Designing a nanobody against Cerebellin 20

The target is Cerebellin 20 from Percomorphaceae, possibly a single domain of it: CLMDQASCGCCLMQQQIHRMKEFFNMSLNELEKELTKTKTVLNNVRSRSAFSVALTSQSKLECFGPHRDDKLIRYKHVFINLGEGYNVDTGIFSAPRSGVYSLAVTVYSDSGSPGNTLAACVGLLVNGLVVAGSREKNMQDQEDSATIVMAIHLKAGDKVAVNLPIGCFLCDDSSHYNTFTGFLLYATD

The starting nanobody, numbered sequentially rather than by an antibody scheme: QVQLAETGGGLVQPGGARTLSCAASESISSINIMGWYRQAPGKPRELVAEIFINGITNYGDSLKGRFTISRDNAANTVNLQMNNLAPEDTALYYCNAFNVVNRRGYDYWGQGTQVTVSS

Modelled complex:
Amino acid sequence: CLMDQASCGCCLMQQQIHRMKEFFNMSLNELEKELTKTKTVLNNVRSRSAFSVALTSQSKLECFGPHRDDKLIRYKHVFINLGEGYNVDTGIFSAPRSGVYSLAVTVYSDSGSPGNTLAACVGLLVNGLVVAGSREKNMQDQEDSATIVMAIHLKAGDKVAVNLPIGCFLCDDSSHYNTFTGFLLYATD
Amino acid sequence: QVQLAETGGGLVQPGGARTLSCAASESISSINIMGWYRQAPGKPRELVAEIFINGITNYGDSLKGRFTISRDNAANTVNLQMNNLAPEDTALYYCNAFNVVNRRGYDYWGQGTQVTVSS
Repeated sequence: CLMDQASCGCCLMQQQIHRMKEFFNMSLNELEKELTKTKTVLNNVRSRSAFSVALTSQSKLECFGPHRDDKLIRYKHVFINLGEGYNVDTGIFSAPRSGVYSLAVTVYSDSGSPGNTLAACVGLLVNGLVVAGSREKNMQDQEDSATIVMAIHLKAGDKVAVNLPIGCFLCDDSSHYNTFTGFLLYATD
Repeated sequence: QVQLAETGGGLVQPGGARTLSCAASESISSINIMGWYRQAPGKPRELVAEIFINGITNYGDSLKGRFTISRDNAANTVNLQMNNLAPEDTALYYCNAFNVVNRRGYDYWGQGTQVTVSS
């Protein structure tokens, strides 16, 4: 633009172009802000990890244990396994990402006869270490149940499993009294 | 401490039947696993049958269908019904109890009762 009065329309047009650029940049910043929010929500939805499994699919009552040593419980019936973190063949949940997880174990046992001792007990393991346990030993009842519920921080790749201690046993059928459930509350990675 | 006493052994004709009994010094309803093992001369001890505290039974591979294990809570005994006995069933039969106390497993054995099948 020339600086004389004949060029005054050119300077005004440059001012209007500058205002349009500023308005466009403000609009782009708002769009980027909203896109970032949308990506965050989308990542949270797509990254959900949840599993819920039961001891058996069988319609007949069957029991796992007692054993002469500790055994990991393999829950064979899958209600959900989002993120594929639970391995049915090993009974191990591998956390797919770091975060706070809600974990729950419900145990049930049946002695099979009046007067028999119930020994429904489990240990919740993280990387092989017991973090919580549930134990019922009862001479009076033929059936008993207990629940472990906790929230815990897990790192990506951490292994969660349920241990059946030596001498304990669990009984179930298609009523799914024995369950193992977990889901990611929020990620921390 | 669980003490076990076996009874019912002896001489049996081939094809015959016999019931072994194991009496326990403590309530069998609180013992995690009870069972019968046998040992023929010059052979390792082998599982014949076991019954778990929850009532599940397990039998040795070569013995299925001929032998039946049961509990009698009123008599406080674990019984082994042996049918269609053959000379290869000749052995010393032991009662076993496996119990868990304070998260530790303990095995207890009886003295054994001889079963001899002779033609």

All structures and outcomes here are computed predictions, and none has been measured in a laboratory.

1. Problem: The starting nanobody is the baseline. What happens when S29→P in its CDR1 loop is combined with F98→W in CDR3? Solution: The pair is predicted to be neutral. Proline restricts the backbone and tryptophan offers a larger aromatic surface, but neither the baseline nor the variant can be placed reliably on the target. With no trustworthy contacts to compare, the result says little about either position, and the baseline stays.

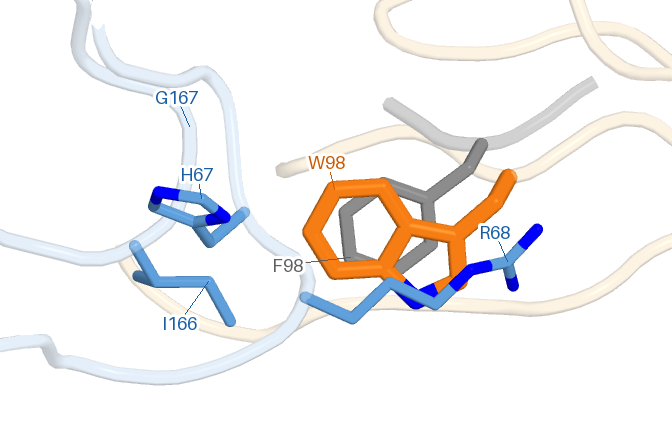
The F98→W change near target H67, R68, I166 and G167, with the old side chain in gray, the new one in orange and target residues in blue. Throughout, dashed lines are the polar contacts of just the one model drawn; a bond that most other predictions lack is treated as absent in the text.

2. Problem: What is the effect of I56→D in CDR2? Solution: Predicted binding is unchanged. A branched hydrocarbon gives way to a short, negatively charged side chain, yet the nanobody's position on the target remains uncertain. This cannot tell us whether a formed interface would tolerate the charge. I56 is retained.

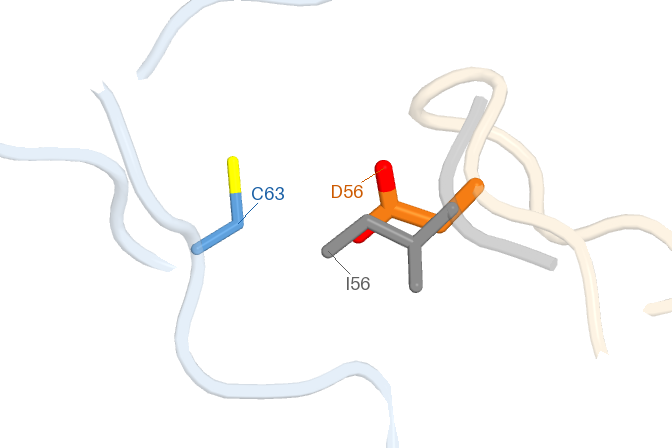
The I56→D change beside target C63.

3. Problem: How does N54→P, in CDR2, compare with the baseline? Solution: It is predicted to be strongly beneficial. With asparagine there is no dependable binding geometry, whereas the proline variant settles onto the target, with P54 against target C63, F169 and C171. These sulfur-containing and aromatic residues form a largely nonpolar patch, a plausible match for the hydrocarbon ring of proline and a poorer one for a polar amide. Proline also limits backbone rotation, which may hold CDR2 in a shape that fits. This variant becomes the baseline.

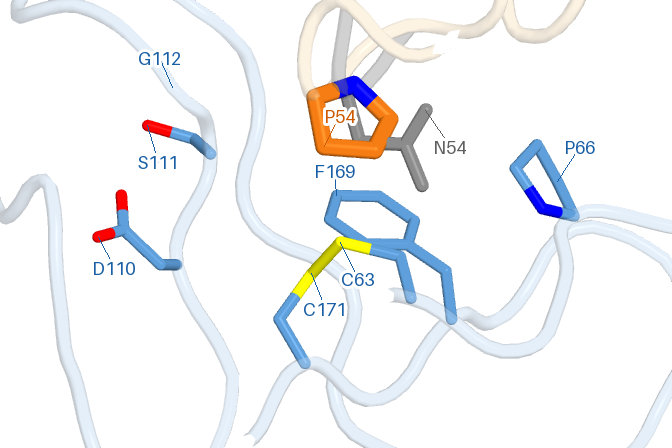
The N54→P change among target residues including C63, P66, F169 and C171.

4. Problem: With P54 in place, what does F98→Q in CDR3 do? Solution: Predicted binding is greatly reduced. In the baseline, F98 rests against target R68 and I166, both in loops, and with glutamine the model can no longer position the nanobody with confidence. An aromatic ring can lie along an arginine side chain while also covering the hydrocarbon of an isoleucine. A flexible, polar glutamine probably cannot stand in for that broad surface. F98 is kept.

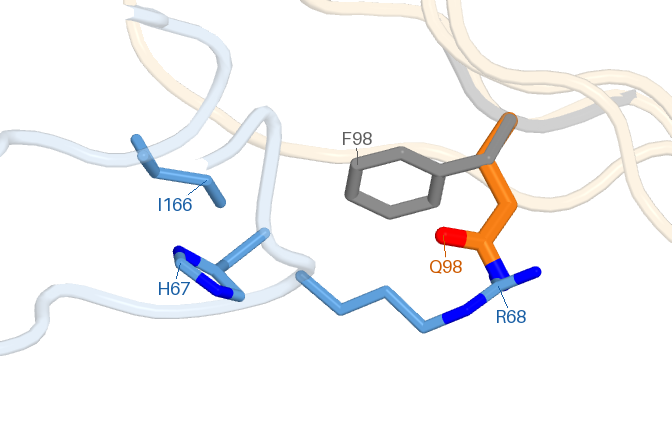
The F98→Q change near target H67, R68 and I166, with the variant laid onto the earlier design's pose.

5. Problem: CDR2 has a phenylalanine at position 52. What follows from F52→K? Solution: The change is predicted to be beneficial. F52 simply lies against target P66, while K52 maintains that contact and adds a hydrogen bond to the P66 backbone. Lysine suits such a spot because its hydrocarbon stem can touch the proline ring while its amino group donates to a carbonyl oxygen, which phenylalanine's side chain cannot do. That bond is a likely source of the gain, although the binder's P54 also shifts its contacts, picking up target P66 and leaving C171. K52 joins P54 in the baseline.

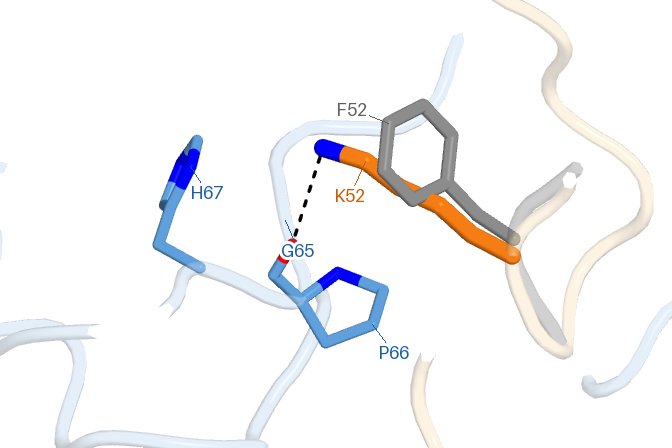
The F52→K change beside target G65, P66 and H67.

6. Problem: How does the design respond to P54→I in CDR2? Solution: A deleterious effect is predicted. Isoleucine meets target C63, P66 and F169, just as proline does, so the contacts alone do not explain the decline. Since both residues are nonpolar, the difference may lie in the compact shape of the proline ring or in its restraint of the loop. The baseline keeps P54.

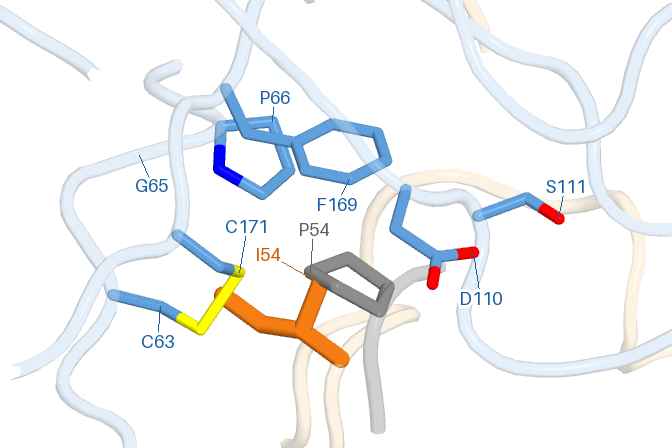
The P54→I change with nearby target residues including C63, P66 and F169.

7. Problem: What is expected from F98→R in CDR3? Solution: This change is predicted to be strongly deleterious. The contacts of F98 with target R68 and I166 give way to an uncertain placement of the whole nanobody. Arginine would bring a positive charge close to R68 and a poor partner to I166. Uncharged glutamine also causes a large loss, however, so the simplest shared explanation is the removal of the nonpolar aromatic ring. F98 stays.

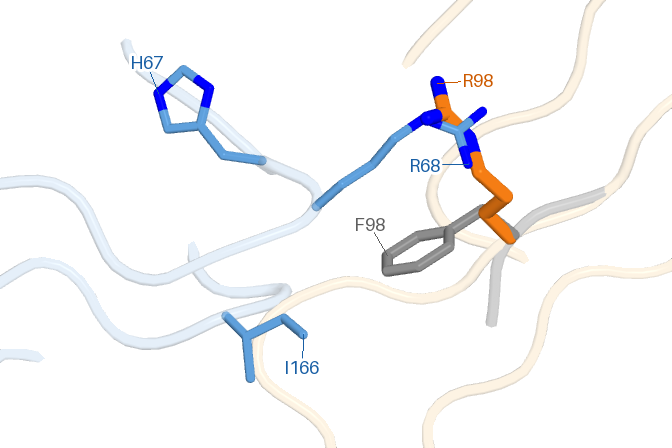
The F98→R change near target H67, R68 and I166, with the variant laid onto the earlier design's pose.

8. Problem: What does S29→N do in CDR1? Solution: It leaves predicted binding unchanged. S29 makes a hydrogen bond to the backbone of target G115, touches N116, and forms a backbone-to-backbone hydrogen bond with T117. Asparagine loses the bond to G115 but still touches G115 and N116, and the backbone pairing with T117 survives. This suggests that the path of the main chain along this target loop matters more than the serine hydroxyl. The baseline continues with S29.

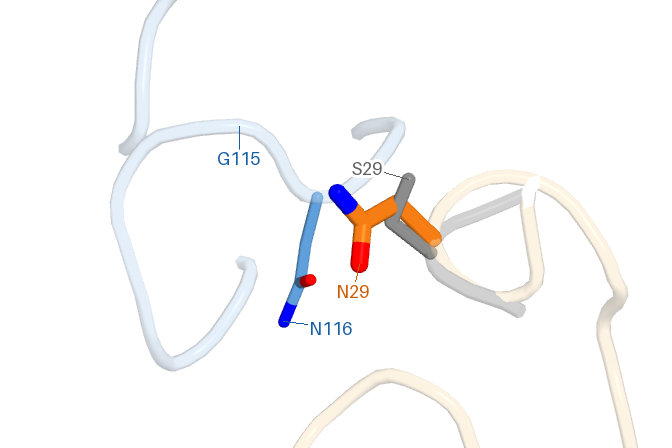
The S29→N change next to target G115 and N116.

9. Problem: At the next CDR1 position, what is the effect of S30→A? Solution: The prediction is neutral. Serine only grazes target T117 in this baseline, and alanine does the same. The change removes a hydroxyl that appears to be doing little, while keeping the side chain small. S30 is left in place.

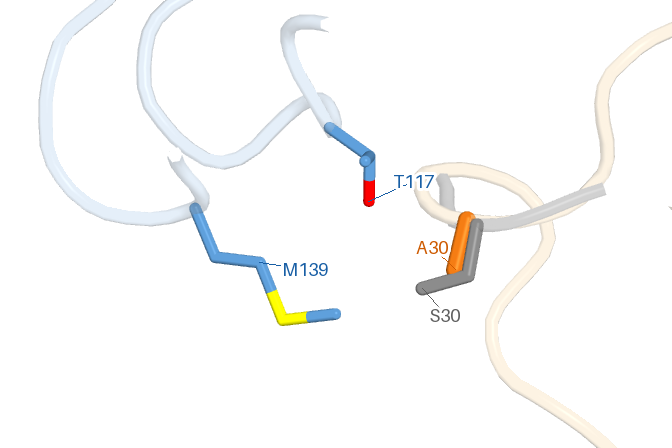
The S30→A change near target T117 and M139.

10. Problem: How does a variant carrying both N32→P in CDR1 and I56→V in CDR2 fare? Solution: Predicted binding is improved. N32 touches target P66 and hydrogen-bonds to the backbone of G167, while P32 gives up that bond and fits against both residues. The shorter V56 retains only a faint version of the contact between I56 and target C63. Elsewhere, the binder's I33 gains a contact with target H67, while its I53 loses T117 and its V100 loses G167. Proline may stiffen CDR1 and present a nonpolar surface suited to P66, but neither change is tested alone, so the credit belongs to the pair. Both are carried into the baseline.

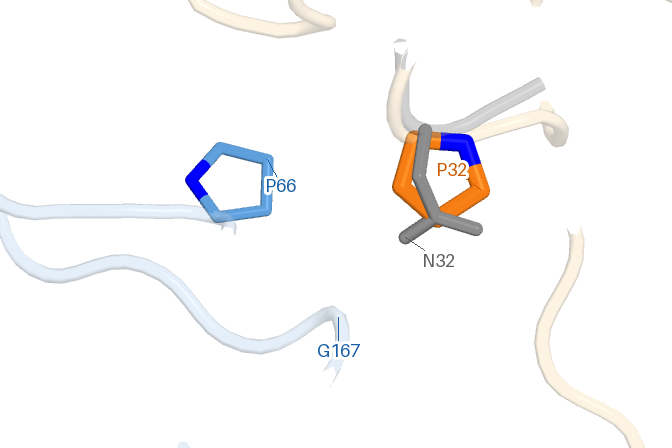
The N32→P change beside target P66 and G167.

11. Problem: What comes of V100→M in CDR3? Solution: No real difference in binding is predicted. Valine and the longer, more flexible methionine both contact target I166, so either seems to supply enough nonpolar surface. The variant also brings the binder's I33 against target R68 and forms a salt bridge between the binder's E50 and R68, but these additions yield no net gain. V100 remains.

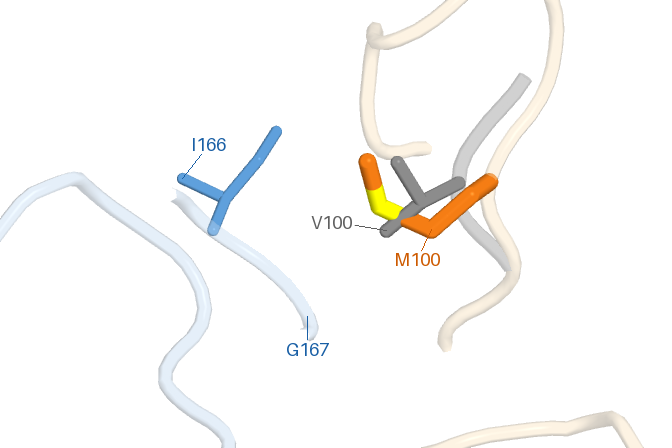
The V100→M change next to target I166 and G167.

12. Problem: What happens when S29→G removes a CDR1 side chain altogether? Solution: The change is predicted to be neutral. In the current baseline, S29 hydrogen-bonds to the backbone of target G115, and its own backbone bonds to both the backbone and the side chain of T117. Glycine preserves only the backbone-to-backbone bond. Serine, asparagine and glycine all share that interaction, which supports the inference that the side chain here is dispensable. The baseline is unaltered.

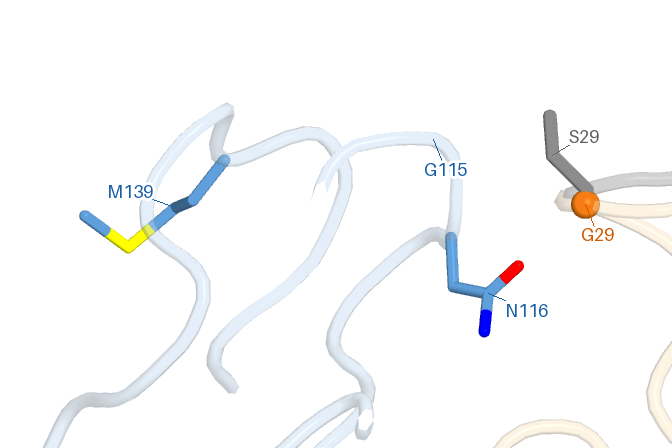
The S29→G change near target G115, N116 and M139.

13. Problem: What is the combined effect of P32→L in CDR1 and P54→Y in CDR2? Solution: Together they are predicted to be deleterious. L32 keeps the contacts with target P66 and G167 and also reaches F169. Y54 keeps C63, P66 and F169, and adds G65, including a hydrogen bond to its backbone. Other parts of the binder lose their partners, however: I33 leaves target H67, I53 leaves S111, and framework residue N73 loses its hydrogen bond to N116. The bulkier side chains may displace their neighbors, or the loops may lose the restraint of proline. The decline cannot be assigned to either change alone, and both prolines stay.

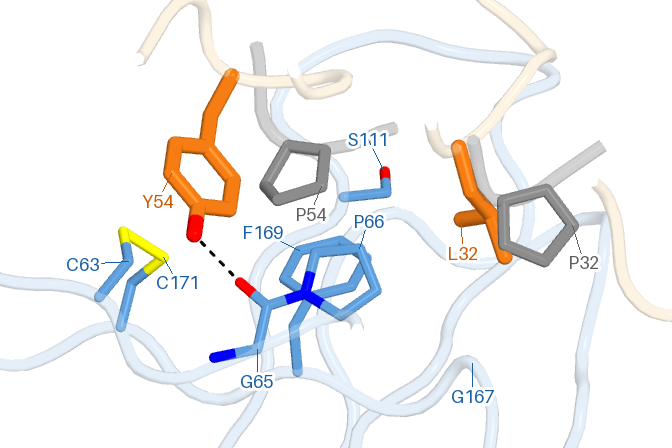
The P32→L and P54→Y changes among target residues including G65, P66, G167 and F169.

14. Problem: How does reversing a CDR3 charge with R103→D affect the design? Solution: Predicted binding is unchanged. R103 lies close to the equally positive R135 on a target strand, and aspartate turns that pairing into a salt bridge. The binder's I33 also gains a contact with target R68, and its E50 gains a salt bridge to R68. The contacts look more favorable and so do not account for the outcome. One possibility is that water screens the charges around R135, making both repulsion and attraction weak. R103 is kept.

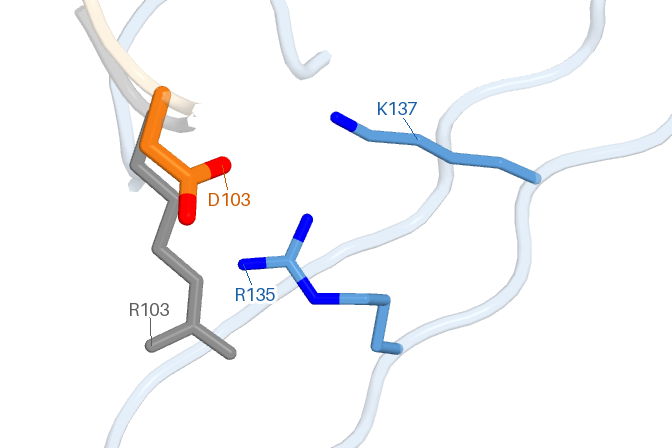
The R103→D change near target R135 and K137.

15. Problem: What results from pairing P54→A in CDR2 with D107→N in CDR3? Solution: The variant has reduced predicted binding. Alanine still touches target C63 and F169 but no longer reaches P66. At 107, the salt bridge to target R68 becomes a hydrogen bond from an uncharged amide. Meanwhile, the binder's I33 gains a contact with R68, its E50 forms a salt bridge there, and its I53 trades target S111 for T117. Losing the proline ring, losing the charge, or both could explain the decline, and this variant cannot separate them. The baseline retains P54 and D107.

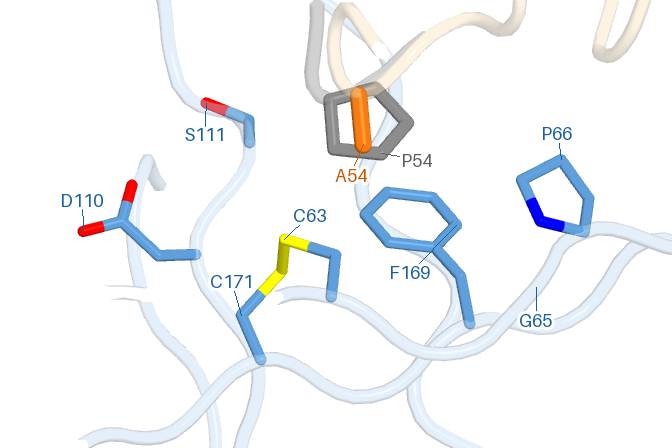
The P54→A change with nearby target residues including C63, P66 and F169.

The best design overall carries N32→P, F52→K, N54→P and I56→V. Its predicted binding is greatly improved over the start, and its interface is modelled with moderate confidence.

Its sequence is: QVQLAETGGGLVQPGGARTLSCAASESISSIPIMGWYRQAPGKPRELVAEIKIPGVTNYGDSLKGRFTISRDNAANTVNLQMNNLAPEDTALYYCNAFNVVNRRGYDYWGQGTQVTVSS

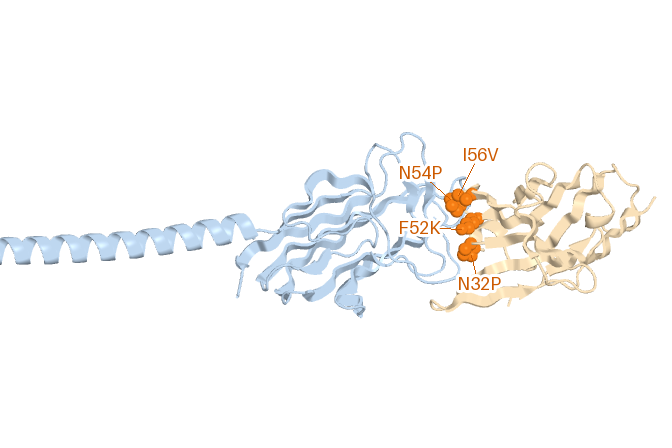
The whole final complex, with the target in pale blue, the binder in pale orange and the side chains that differ from the start as orange spheres.

The predictions favor a binder that covers the target's nonpolar patch at C63, P66 and F169 with a compact, rigid residue. Proline at binder position 54 brings the largest gain, and isoleucine is a poorer substitute despite touching the same residues. Tyrosine and alanine also appear in poorer variants, though each alongside another change. Around target P66, the predictions favor lysine at 52, which combines nonpolar contact with a hydrogen bond to the backbone. Proline at 32 fits against P66 and G167, but its support comes only jointly with valine at 56.

At target R68, the predictions favor keeping the aromatic F98, and polar or positively charged replacements are the clearest changes to avoid. The binder's N96 hydrogen-bonds to the same arginine and D107 forms a salt bridge with it, so that acid is sensible to keep, although its contribution is not isolated. Along the target loop from G115 to T117, the backbone at binder position 29 seems to matter more than the side chain, with I53 and N73 engaging N116 and S30 hydrogen-bonding to T117 in the final model. Positions 29, 30, 100 and 103 tolerate the replacements tried against a placed baseline. Extra contacts are not enough in themselves: neither a longer side chain against target I166 nor a new salt bridge to R135 improves predicted binding.